# Supplementary Note: Side-Chain Changes in a Nanobody Modeled Against a Cyanobacterial Nucleotidyltransferase

## The target surface and the starting design

The binder covers a mostly helical face of the target, a nucleotidyltransferase from Cyanobacteriota (the sequence may be a single domain of it). A greasy patch lies at the middle of this face, and charged residues surround it. The binder is a nanobody, a single antibody domain that makes most of its contacts through three loops, CDR1, CDR2 and CDR3.

Target sequence: MSSRTWKLRVRDILIAIESIRQRTSGLTYEAFSKNETLVDSILYKYVVIGEAARQIPEEIQKLAPDVPWRLMNDIRNVIAHEYFQVRLDIVWQGIHEELPLLVEPLQHLLESEAED

Starting design: QVQLQESGGGLVQAGGSLRLSCAASGRTAFINAVGWFRQAPGKEREFVATIDSITGSTYYTDSVKGRFTISRDNAKNTVYLQMNSLKPDDTAVYYCAALYSLVEPDTPDPDYDYWGQGTQVTVSS

Structure prediction before any mutation:
């Protein structure tokens, strides 16, 4: 995969993280969990993150080992096949405690001089 | 991505008490539940207790109900197992384990994703 292509996938992840932040800004968990349209849109962004992560080559993933690539890679399958078992309380915790921590490592990865 | 470290094991007389600790580090946001398991010599590892990482709901195997209490301190990312009225049959290596998932497991006995090294508990008669 060319460096241009995997860098686009990393940017897709970063854009999805920002979209989630904007859509959930100022909400309580109760307000989030009762808004079916919002929940569906956030779960879709998690799928986008997972699919983009799947497309990043393993050798590139190794440059950012603190990123939970395996979990991100599995998210797409989990939501597609086990949608009704998704725990919204865990999704909500991830929005506030996990996704923001990904921004800096992923931005550093974009600044990498690695070529595919 | 998650590391678990048990502590608090040791030698205790029957009827005594011990408190085990399980400290979690790394990327803990998607930990669904933390459980305690134990394995006695020559036996299969068995479930002891579990606590939901968000709701705090607990579940215990029958042989420890009323004697063991699982609890958590989220500020310290630590789960405790308070073991009272210990019996020689409680002698085992105790393992902490974490379920790392966005979904509710479809079985009551899911496979846990991360495991600690174990801490020995020995109850003398």
């Amino acid at each position: 995969m060319s460096s241009r292509t995997w860098k686009l996938r990393v940017r897709d992840i970063l854009i999805a993280i920002e979209s989630i932040r904007q859509r959930t800004s100022g909400l309580t968990y109760e307000a989030f969990s009762k808004n079916e349209t919002l929940v569906d849109s956030i779960l879709y962004k998690y799928v986008v993150i997972g699919e983009a992560a799947r497309q990043i080559p393993e050798e590139i993933q190794k440059l950012a080992p603190d990123v939970p690539w395996r979990l991100m890679n599995d998210i797409r399958n989990v939501i597609a096949h086990e949608y009704f078992q998704v725990r919204l309380d865990i999704v909500w915790q991830g929005i506030h405690e996990e996704l923001p921590l990904l921004v800096e490592p992923l931005q550093h990865l974009l600044e990498s001089e690695a070529e595919d | 991505q998650v590391q678990l470290q048990e502590s608090g094991g040791g030698l205790v007389q029957a009827g005594g008490s011990l408190r085990l600790s399980c400290a979690a580090s790394g990327r803990t946001a998607f930990i669904n539940a933390v459980g305690w398991f134990r394995q006695a010599p020559g036996k299969e590892r068995e479930f002891v207790a579990t606590i939901d990482s968000i709701t705090g709901s607990t579940y215990y195997t029958d042989s420890v109900k009323g004697r063991f209490t699982i609890s958590r301190d989220n500020a310290k990312n630590t789960v405790y197992l308070q073991m009272n009225s210990l019996k020689p049959d409680d002698t085992a290596v105790y393992y902490c384990a974490a379920l790392y998932s966005l979904v509710e497991p479809d079985t009551p006995d899911p496979d846990y994703d991360y495991w600690g090294q174990g801490t020995q508990v020995t109850v003398s008669s």

On the target, Leu71, Ile75, Val78, Ile79, Ile90 and Val91 form the greasy patch. Glu82, Asp89, Glu97 and Glu98 supply negative charge around it, and Arg87 supplies positive charge. In the starting design, binder Phe30 (CDR1) and Leu102 (CDR3) cover the patch. Binder Arg27 (CDR1) forms a salt bridge with target Glu98, while binder Asp52 (CDR2) and Glu104 (CDR3) both pair with target Arg87.

Structures and binding outcomes alike are computed from models of the complex; none is measured. Each design below is compared with the reference, meaning the best-ranked design so far.

## p.Ile54Pro

Swapped into the reference, the p.Ile54Pro change is predicted to impair binding to the target severely. Ile54 sits in CDR2 and rests against target Asp89 and Ile90. With Pro54, the model finds no reliable placement for the binder, so there are no new contacts to compare. Proline's side chain is tied back to its own backbone, and this probably suits the position less well than a free, branched greasy chain. The reference keeps Ile54.

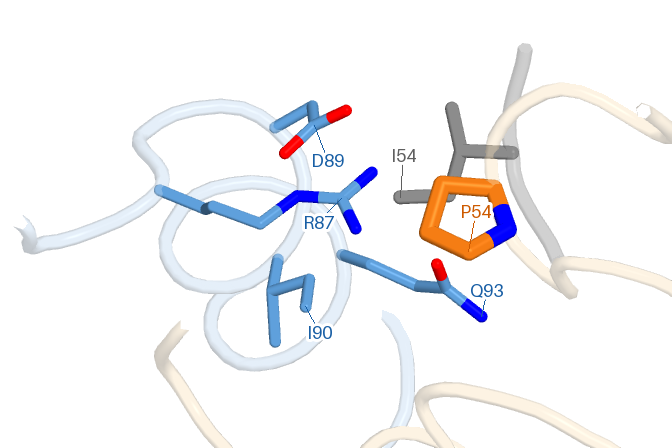
Close-up of p.Ile54Pro with target residues Arg87, Asp89, Ile90 and Gln93; the old side chain is gray, the new one orange and the target's residues blue. In every panel, a dashed line is a polar contact in that particular model; the discussion ignores those that don't recur across predictions.

## p.Val34Ile + p.Ser57Asp + p.Glu104Asp

The effect of p.Val34Ile + p.Ser57Asp + p.Glu104Asp on binding, judged against the reference, is predicted to be a large reduction. Val34 (CDR1) and Ser57 (CDR2) have no steady contact with the target. Glu104 (CDR3) does: it forms a salt bridge with target Arg87, and its backbone hydrogen-bonds to the backbone of target Gln85. Asp104 keeps the negative charge on a shorter side chain. The new design has no dependable modeled pose, and nothing here shows which of the three changes is responsible. None is carried forward.

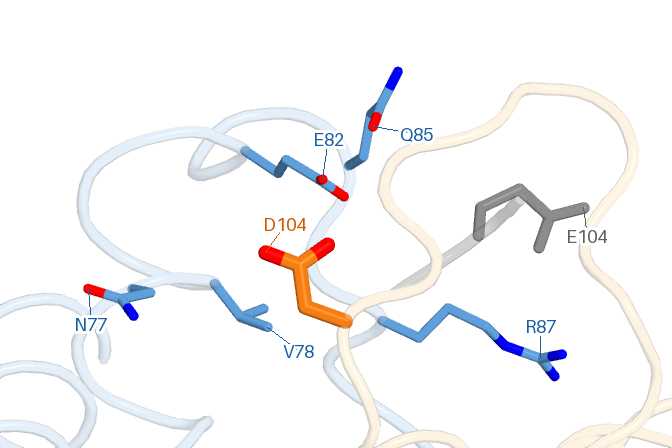
Close-up of p.Glu104Asp, with the variant laid onto the earlier design's pose, near target residues Asn77, Val78, Glu82, Gln85 and Arg87.

## p.Ser53Trp

One would expect the p.Ser53Trp variant, compared with the reference, to bind the target more tightly. Ser53 (CDR2) only grazes target Ile90, and Trp53 makes an equally light contact with target Gln93. Larger shifts occur elsewhere: binder Phe30 gains contact with target Ile75, Asn32 with Ile90, and Leu102 with Ile79. Two hydrogen bonds are lost, from the Ala29 backbone to target Gln93 and from Asn32 to target Arg87. The added nonpolar contact may outweigh them, though Trp53's own contacts do not explain the gain. Trp53 joins the reference.

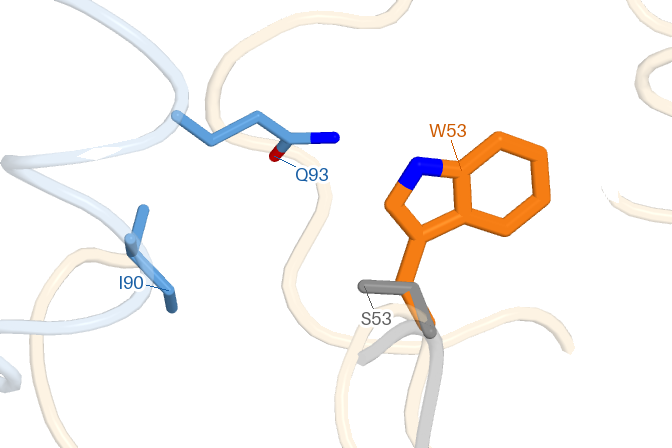
Close-up of p.Ser53Trp with target residues Ile90 and Gln93.

## p.Phe30Tyr

Swapped into the reference, the p.Phe30Tyr change is predicted to boost binding to the target. Phe30 (CDR1) lies over target Tyr46, Leu71, Ile75, Ile90, Gly94 and Glu98. Tyr30 keeps nearly all of that coverage and adds a hydrogen bond to target Tyr46. The likely benefit is a polar group at the edge of an aromatic ring that still covers the greasy patch. Tyr30 joins Trp53 in the reference.

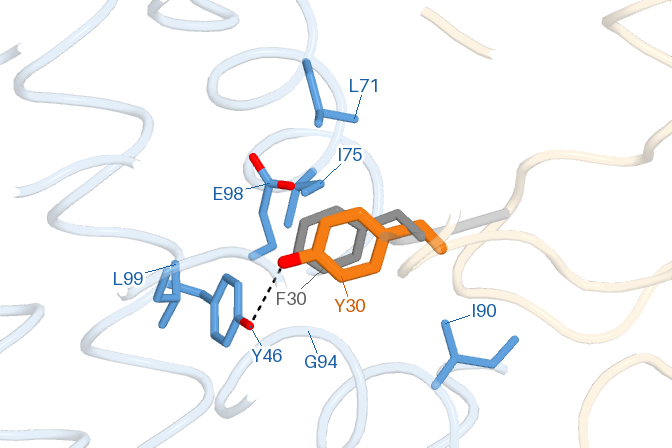
Close-up of p.Phe30Tyr with target residues Tyr46, Leu71, Ile75, Ile90, Gly94, Glu98 and Leu99.

## p.Ile54Leu + p.Val103Arg + p.Asp111Lys

The effect of p.Ile54Leu + p.Val103Arg + p.Asp111Lys on binding, judged against the reference, is predicted to be a large reduction. Leu54 (CDR2) touches the same target residues as Ile54, Asp89 and Ile90. In CDR3, Arg103 gives up Val103's contact with target Val86 but gains one with Val78 and a salt bridge with Glu82. Residue 111 has no steady target contact before or after. The contacts listed do not account for so large a loss, and the three changes cannot be separated here. All are dropped.

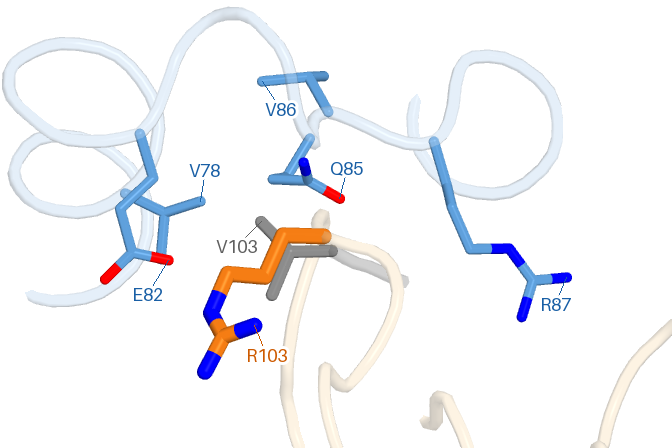
Close-up of p.Val103Arg, from the triple change, with target residues Val78, Glu82, Gln85, Val86 and Arg87.

## p.Val103Arg

One would expect the p.Val103Arg variant, compared with the reference, to bind the target more weakly. Val103 touches target Glu82, Gln85 and Val86. Arg103 again forms a salt bridge with Glu82 and stays against Gln85, but loses Val86. The lost nonpolar contact may cost more than the new charge pair returns in this setting. On its own, then, the change is unfavorable here, though less so than the preceding trio. Val103 stays.

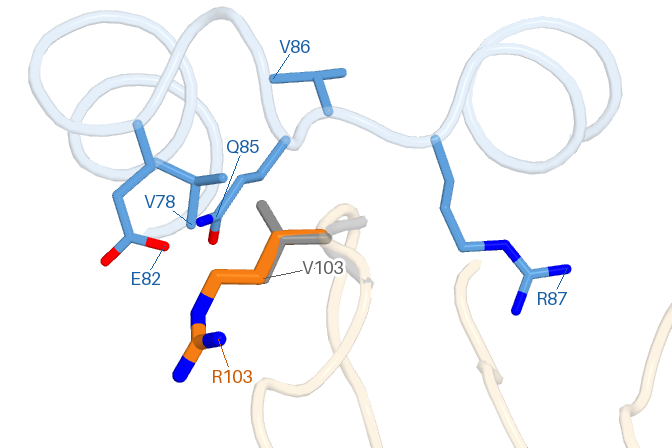
Close-up of p.Val103Arg as a single change, with target residues Val78, Glu82, Gln85, Val86 and Arg87.

## p.Tyr30Arg

Swapped into the reference, the p.Tyr30Arg change is predicted to impair binding to the target severely. Tyr30 hydrogen-bonds to target Tyr46 and covers Leu71, Ile75 and Ile90. With Arg30, the model no longer places the binder with any confidence. A charged side chain is probably a poor replacement for an aromatic ring over so greasy a surface. Tyr30 stays.

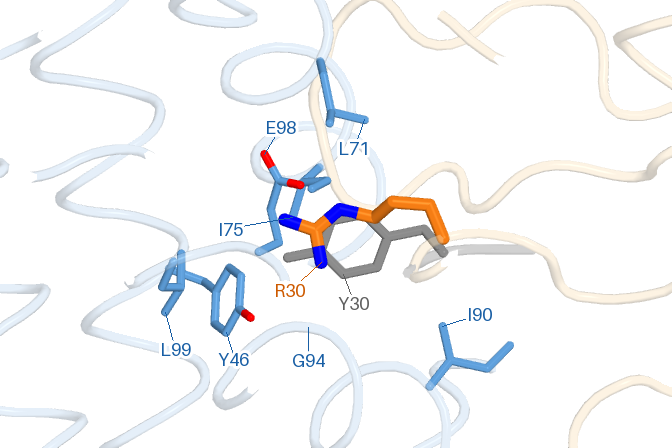
Close-up of p.Tyr30Arg, with the variant laid onto the earlier design's pose, near target residues Tyr46, Leu71, Ile75, Ile90, Gly94, Glu98 and Leu99.

## p.Tyr100Phe

The effect of p.Tyr100Phe on binding, judged against the reference, is predicted to be neutral. Tyr100 (CDR3) makes only light contact with target Leu71, and Phe100 does the same. Binder Glu104 loses some of its packing against target Arg87. The tyrosine hydroxyl appears to contribute little here, as both rings meet Leu71 in a similar way. The reference keeps Tyr100.

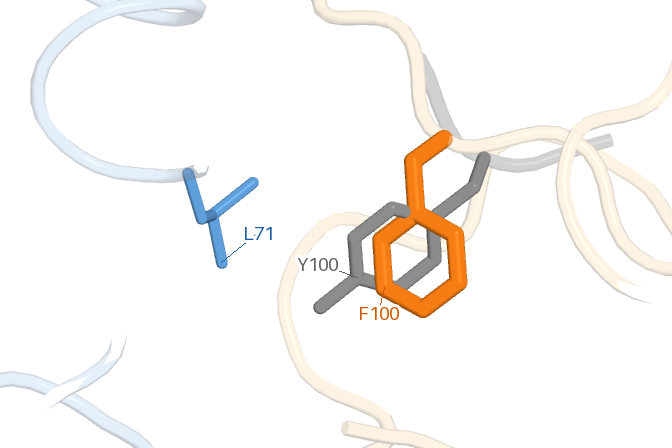
Close-up of p.Tyr100Phe with target residue Leu71.

## p.Thr28Val + p.Ile31Leu + p.Tyr100Ser

One would expect the p.Thr28Val + p.Ile31Leu + p.Tyr100Ser variant, compared with the reference, to bind the target much more weakly. All three original residues touch the target lightly: Thr28 and Ile31 (CDR1) at Gln93 and Ile90, and Tyr100 at Leu71. The changed design yields no trustworthy pose. Ser100 removes an aromatic ring, which may matter, but the trio does not isolate that effect. The reference is unchanged.

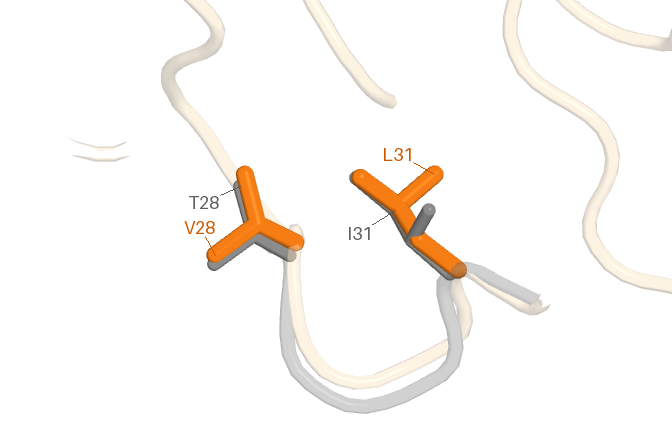
Close-up of p.Thr28Val and p.Ile31Leu, with the variant laid onto the earlier design's pose; no target residue is close enough to be drawn.

## p.Ala33Arg + p.Ile54Leu + p.Tyr100Phe

Swapped into the reference, the p.Ala33Arg + p.Ile54Leu + p.Tyr100Phe change is predicted to boost binding to the target. Residue 33 (CDR1) has no steady target contact as alanine or as arginine. Leu54 keeps Ile54's contacts with target Asp89 and Ile90, while Phe100 loses the light touch on Leu71. Elsewhere, binder Arg27 reaches target Leu101, and Leu102 reaches Ile79 and Val86. This extra nonpolar contact may help. Phe100 alone is neutral in the previous reference, but the credit cannot be divided among the three. All of them join the reference.

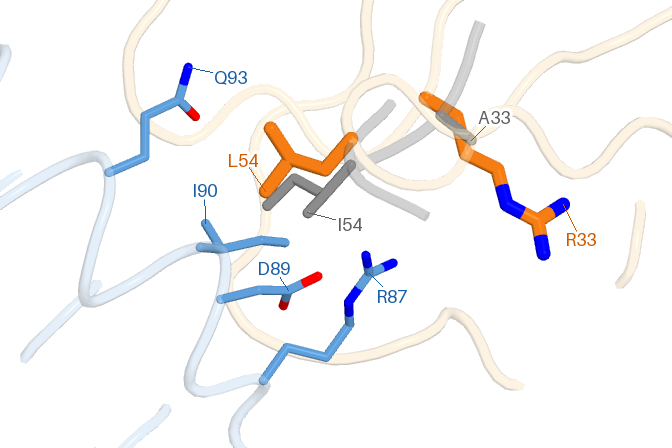
Close-up of p.Ile54Leu and p.Ala33Arg with target residues Arg87, Asp89, Ile90 and Gln93.

## p.Ala29Pro + p.Arg33Ile + p.Thr55Ser

The effect of p.Ala29Pro + p.Arg33Ile + p.Thr55Ser on binding, judged against the reference, is predicted to be a large reduction. Ala29 (CDR1) lies against target Glu98, Arg33 has no steady contact, and Thr55 (CDR2) lightly touches Arg87 and Asp89. No credible pose emerges for the new design, so the contacts do not reveal which change does the damage. The reference keeps all three original residues.

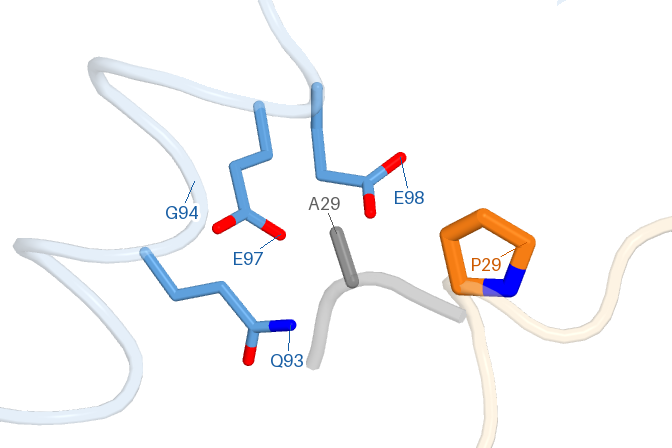
Close-up of p.Ala29Pro with target residues Gln93, Gly94, Glu97 and Glu98.

## p.Asn32Asp + p.Leu102Ile + p.Glu104Gln

One would expect the p.Asn32Asp + p.Leu102Ile + p.Glu104Gln variant, compared with the reference, to bind the target much more weakly. Asn32 (CDR1) touches target Ile90. Leu102 spans Ile75, Ile79, Val86, Ile90 and Val91, and Glu104 forms a salt bridge with Arg87. The model gives no firm placement once they change. Neutral Gln104 cannot form that salt bridge, a plausible part of the loss, but the other two changes may also contribute. None is kept.

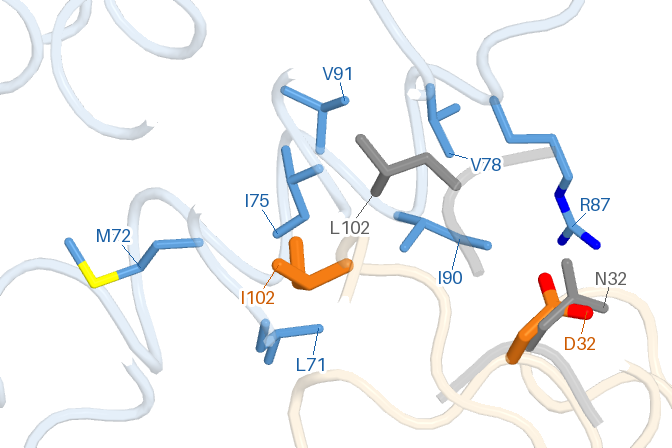
Close-up of p.Leu102Ile and p.Asn32Asp, with the variant laid onto the earlier design's pose, near target residues Leu71, Met72, Ile75, Val78, Arg87, Ile90 and Val91.

## p.Ala29His + p.Thr55Lys + p.Val103Thr

Swapped into the reference, the p.Ala29His + p.Thr55Lys + p.Val103Thr change is predicted to impair binding to the target severely. There are gains: His29 hydrogen-bonds to target Glu98, and Thr103 to target Glu82. But Thr103 gives up Val103's contacts with Val78 and Val86, and Lys55 brings positive charge close to target Arg87. That repulsion may contribute, although the changes are not tested separately. The reference stands.

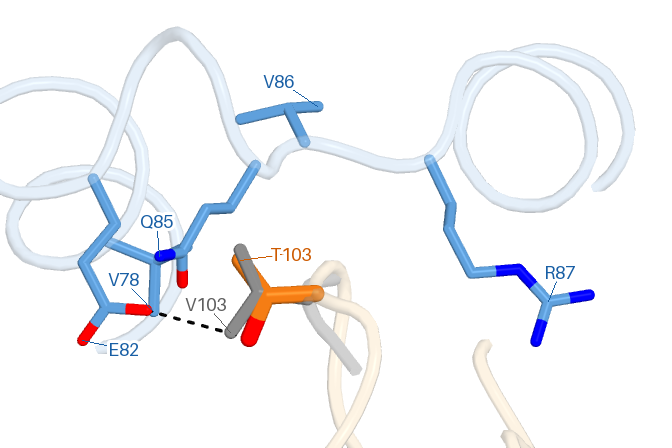
Close-up of p.Val103Thr with target residues Val78, Glu82, Gln85, Val86 and Arg87.

## p.Ala29Ser + p.Tyr30Phe + p.Leu54Ile

The effect of p.Ala29Ser + p.Tyr30Phe + p.Leu54Ile on binding, judged against the reference, is predicted to be a large reduction. Ser29 gains a hydrogen bond to target Glu98, and Ile54 keeps Leu54's contacts. Phe30 still covers the greasy patch but loses the hydrogen bond to Tyr46. That loss is a plausible contributor, in line with the earlier gain from Tyr30, though the trio does not prove it. All three changes are set aside.

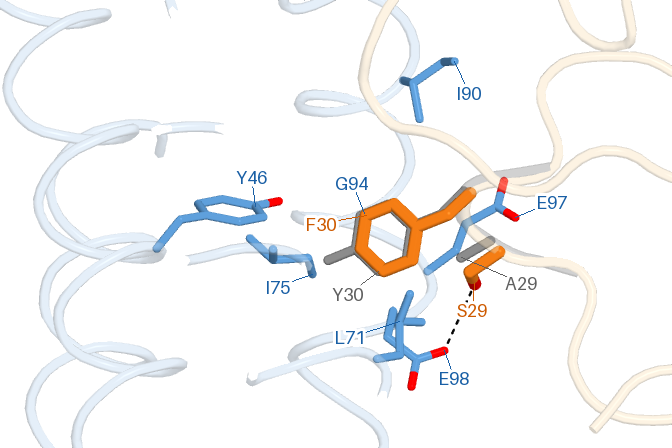
Close-up of p.Tyr30Phe and p.Ala29Ser with target residues Tyr46, Leu71, Ile75, Ile90, Gly94, Glu97 and Glu98.

## p.Ala29Thr + p.Leu54Asp + p.Leu102Phe

One would expect the p.Ala29Thr + p.Leu54Asp + p.Leu102Phe variant, compared with the reference, to bind the target much more weakly. Leu54 lies against target Asp89 and Ile90, and Leu102 is central to the greasy patch. The model offers no convincing pose for the changed design. Asp54 would put negative charge where the target already has Asp89, a likely liability, but its share of the loss is unknown. The reference is unchanged.

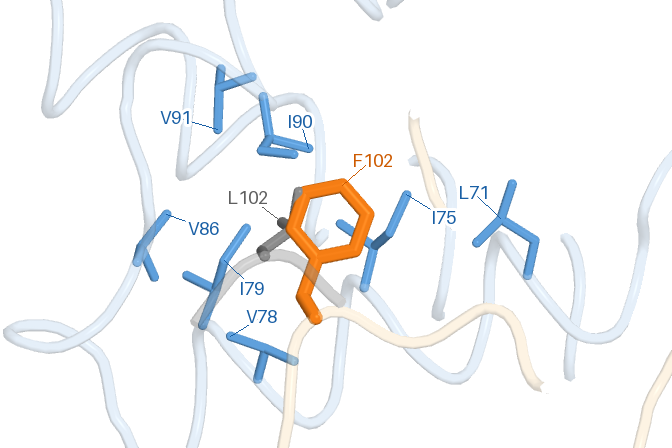
Close-up of p.Leu102Phe with target residues Leu71, Ile75, Val78, Ile79, Val86, Ile90 and Val91.

## p.Val103Arg + p.Glu104Asp + p.Thr107Gly

Swapped into the reference, the p.Val103Arg + p.Glu104Asp + p.Thr107Gly change is predicted to boost binding to the target. Arg103 loses target Val86 but keeps Val78, Glu82 and Gln85, adding a salt bridge with Glu82 and a hydrogen bond to Gln85. Asp104 preserves the salt bridge with Arg87. Residue 107 (CDR3) has no steady contact either way. The added polar pairing at Arg103 may help, yet Arg103 alone is unfavorable in an earlier reference, so its effect seems to depend on its surroundings. All three changes join the reference.

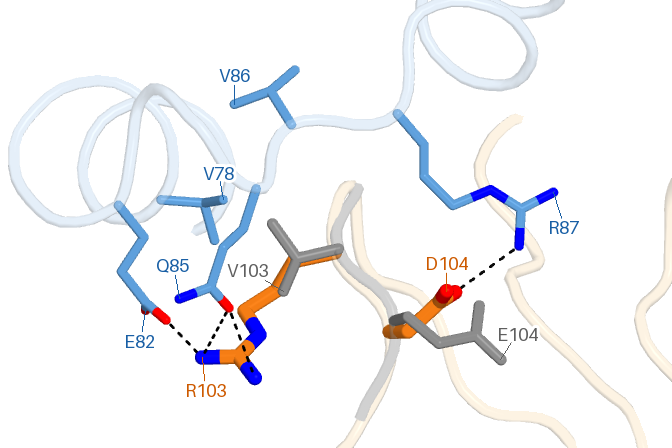
Close-up of p.Val103Arg and p.Glu104Asp with target residues Val78, Glu82, Gln85, Val86 and Arg87.

## p.Arg27Tyr

The effect of p.Arg27Tyr on binding, judged against the reference, is predicted to be a large reduction. Arg27 (CDR1) forms a salt bridge with target Glu98, hydrogen-bonds to the backbone of Asp66 and touches Leu101. Tyr27 keeps the hydrogen bond and spreads over more residues, including Pro68 and Leu102, but it carries no positive charge to pair with Glu98. Losing that pairing is the likeliest cost. Arg27 stays.

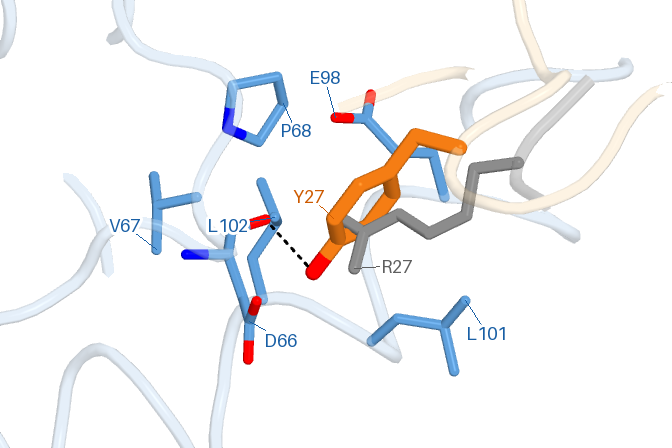
Close-up of p.Arg27Tyr with target residues Asp66, Val67, Pro68, Glu98, Leu101 and Leu102.

## The best-ranked design

The overall best is the design that adds Arg103, Asp104 and Gly107 to Tyr30, Arg33, Trp53, Leu54 and Phe100. It is predicted to bind far better than the starting design.

Final design: QVQLQESGGGLVQAGGSLRLSCAASGRTAYINRVGWFRQAPGKEREFVATIDWLTGSTYYTDSVKGRFTISRDNAKNTVYLQMNSLKPDDTAVYYCAALFSLRDPDGPDPDYDYWGQGTQVTVSS

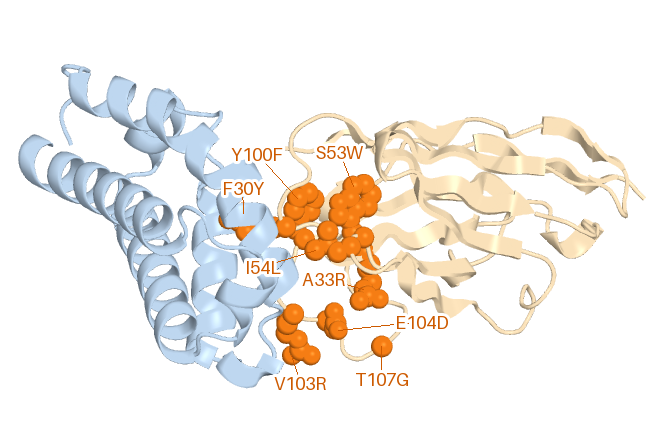
The whole final complex, with the target in pale blue, the binder in pale orange and the side chains that differ from the start as orange spheres.

## What this target wants from a binder

The predictions favor an aromatic side chain with a hydroxyl at position 30, where it covers the greasy patch and reaches target Tyr46; arginine there is strongly disfavored. Leucine at 102 fills the center of the patch, and the designs that replace it fare badly, though always alongside other changes. Position 54 calls for a greasy side chain: leucine and isoleucine make the same contacts, while proline fails alone and aspartate fails in company.

Charge matters around the rim. Arginine at 27 suits target Glu98, and tyrosine does not replace it despite broader contact. An acidic residue at 104 suits target Arg87, as does Asp52, which is never varied. Aspartate at 104 appears in both a favorable and an unfavorable combination, so its advantage over glutamate is unsettled. Extra positive charge near Arg87 calls for caution, although Arg33 is tolerated in the best design.

Tryptophan at 53 is favored on its own, for reasons the contacts leave unclear. Position 100 accepts tyrosine or phenylalanine. Arginine at 103 is worth considering only together with its neighbors. Small Ala29 is the safest choice at its position, since proline, histidine, serine and threonine all appear in weaker designs, but none is tested alone.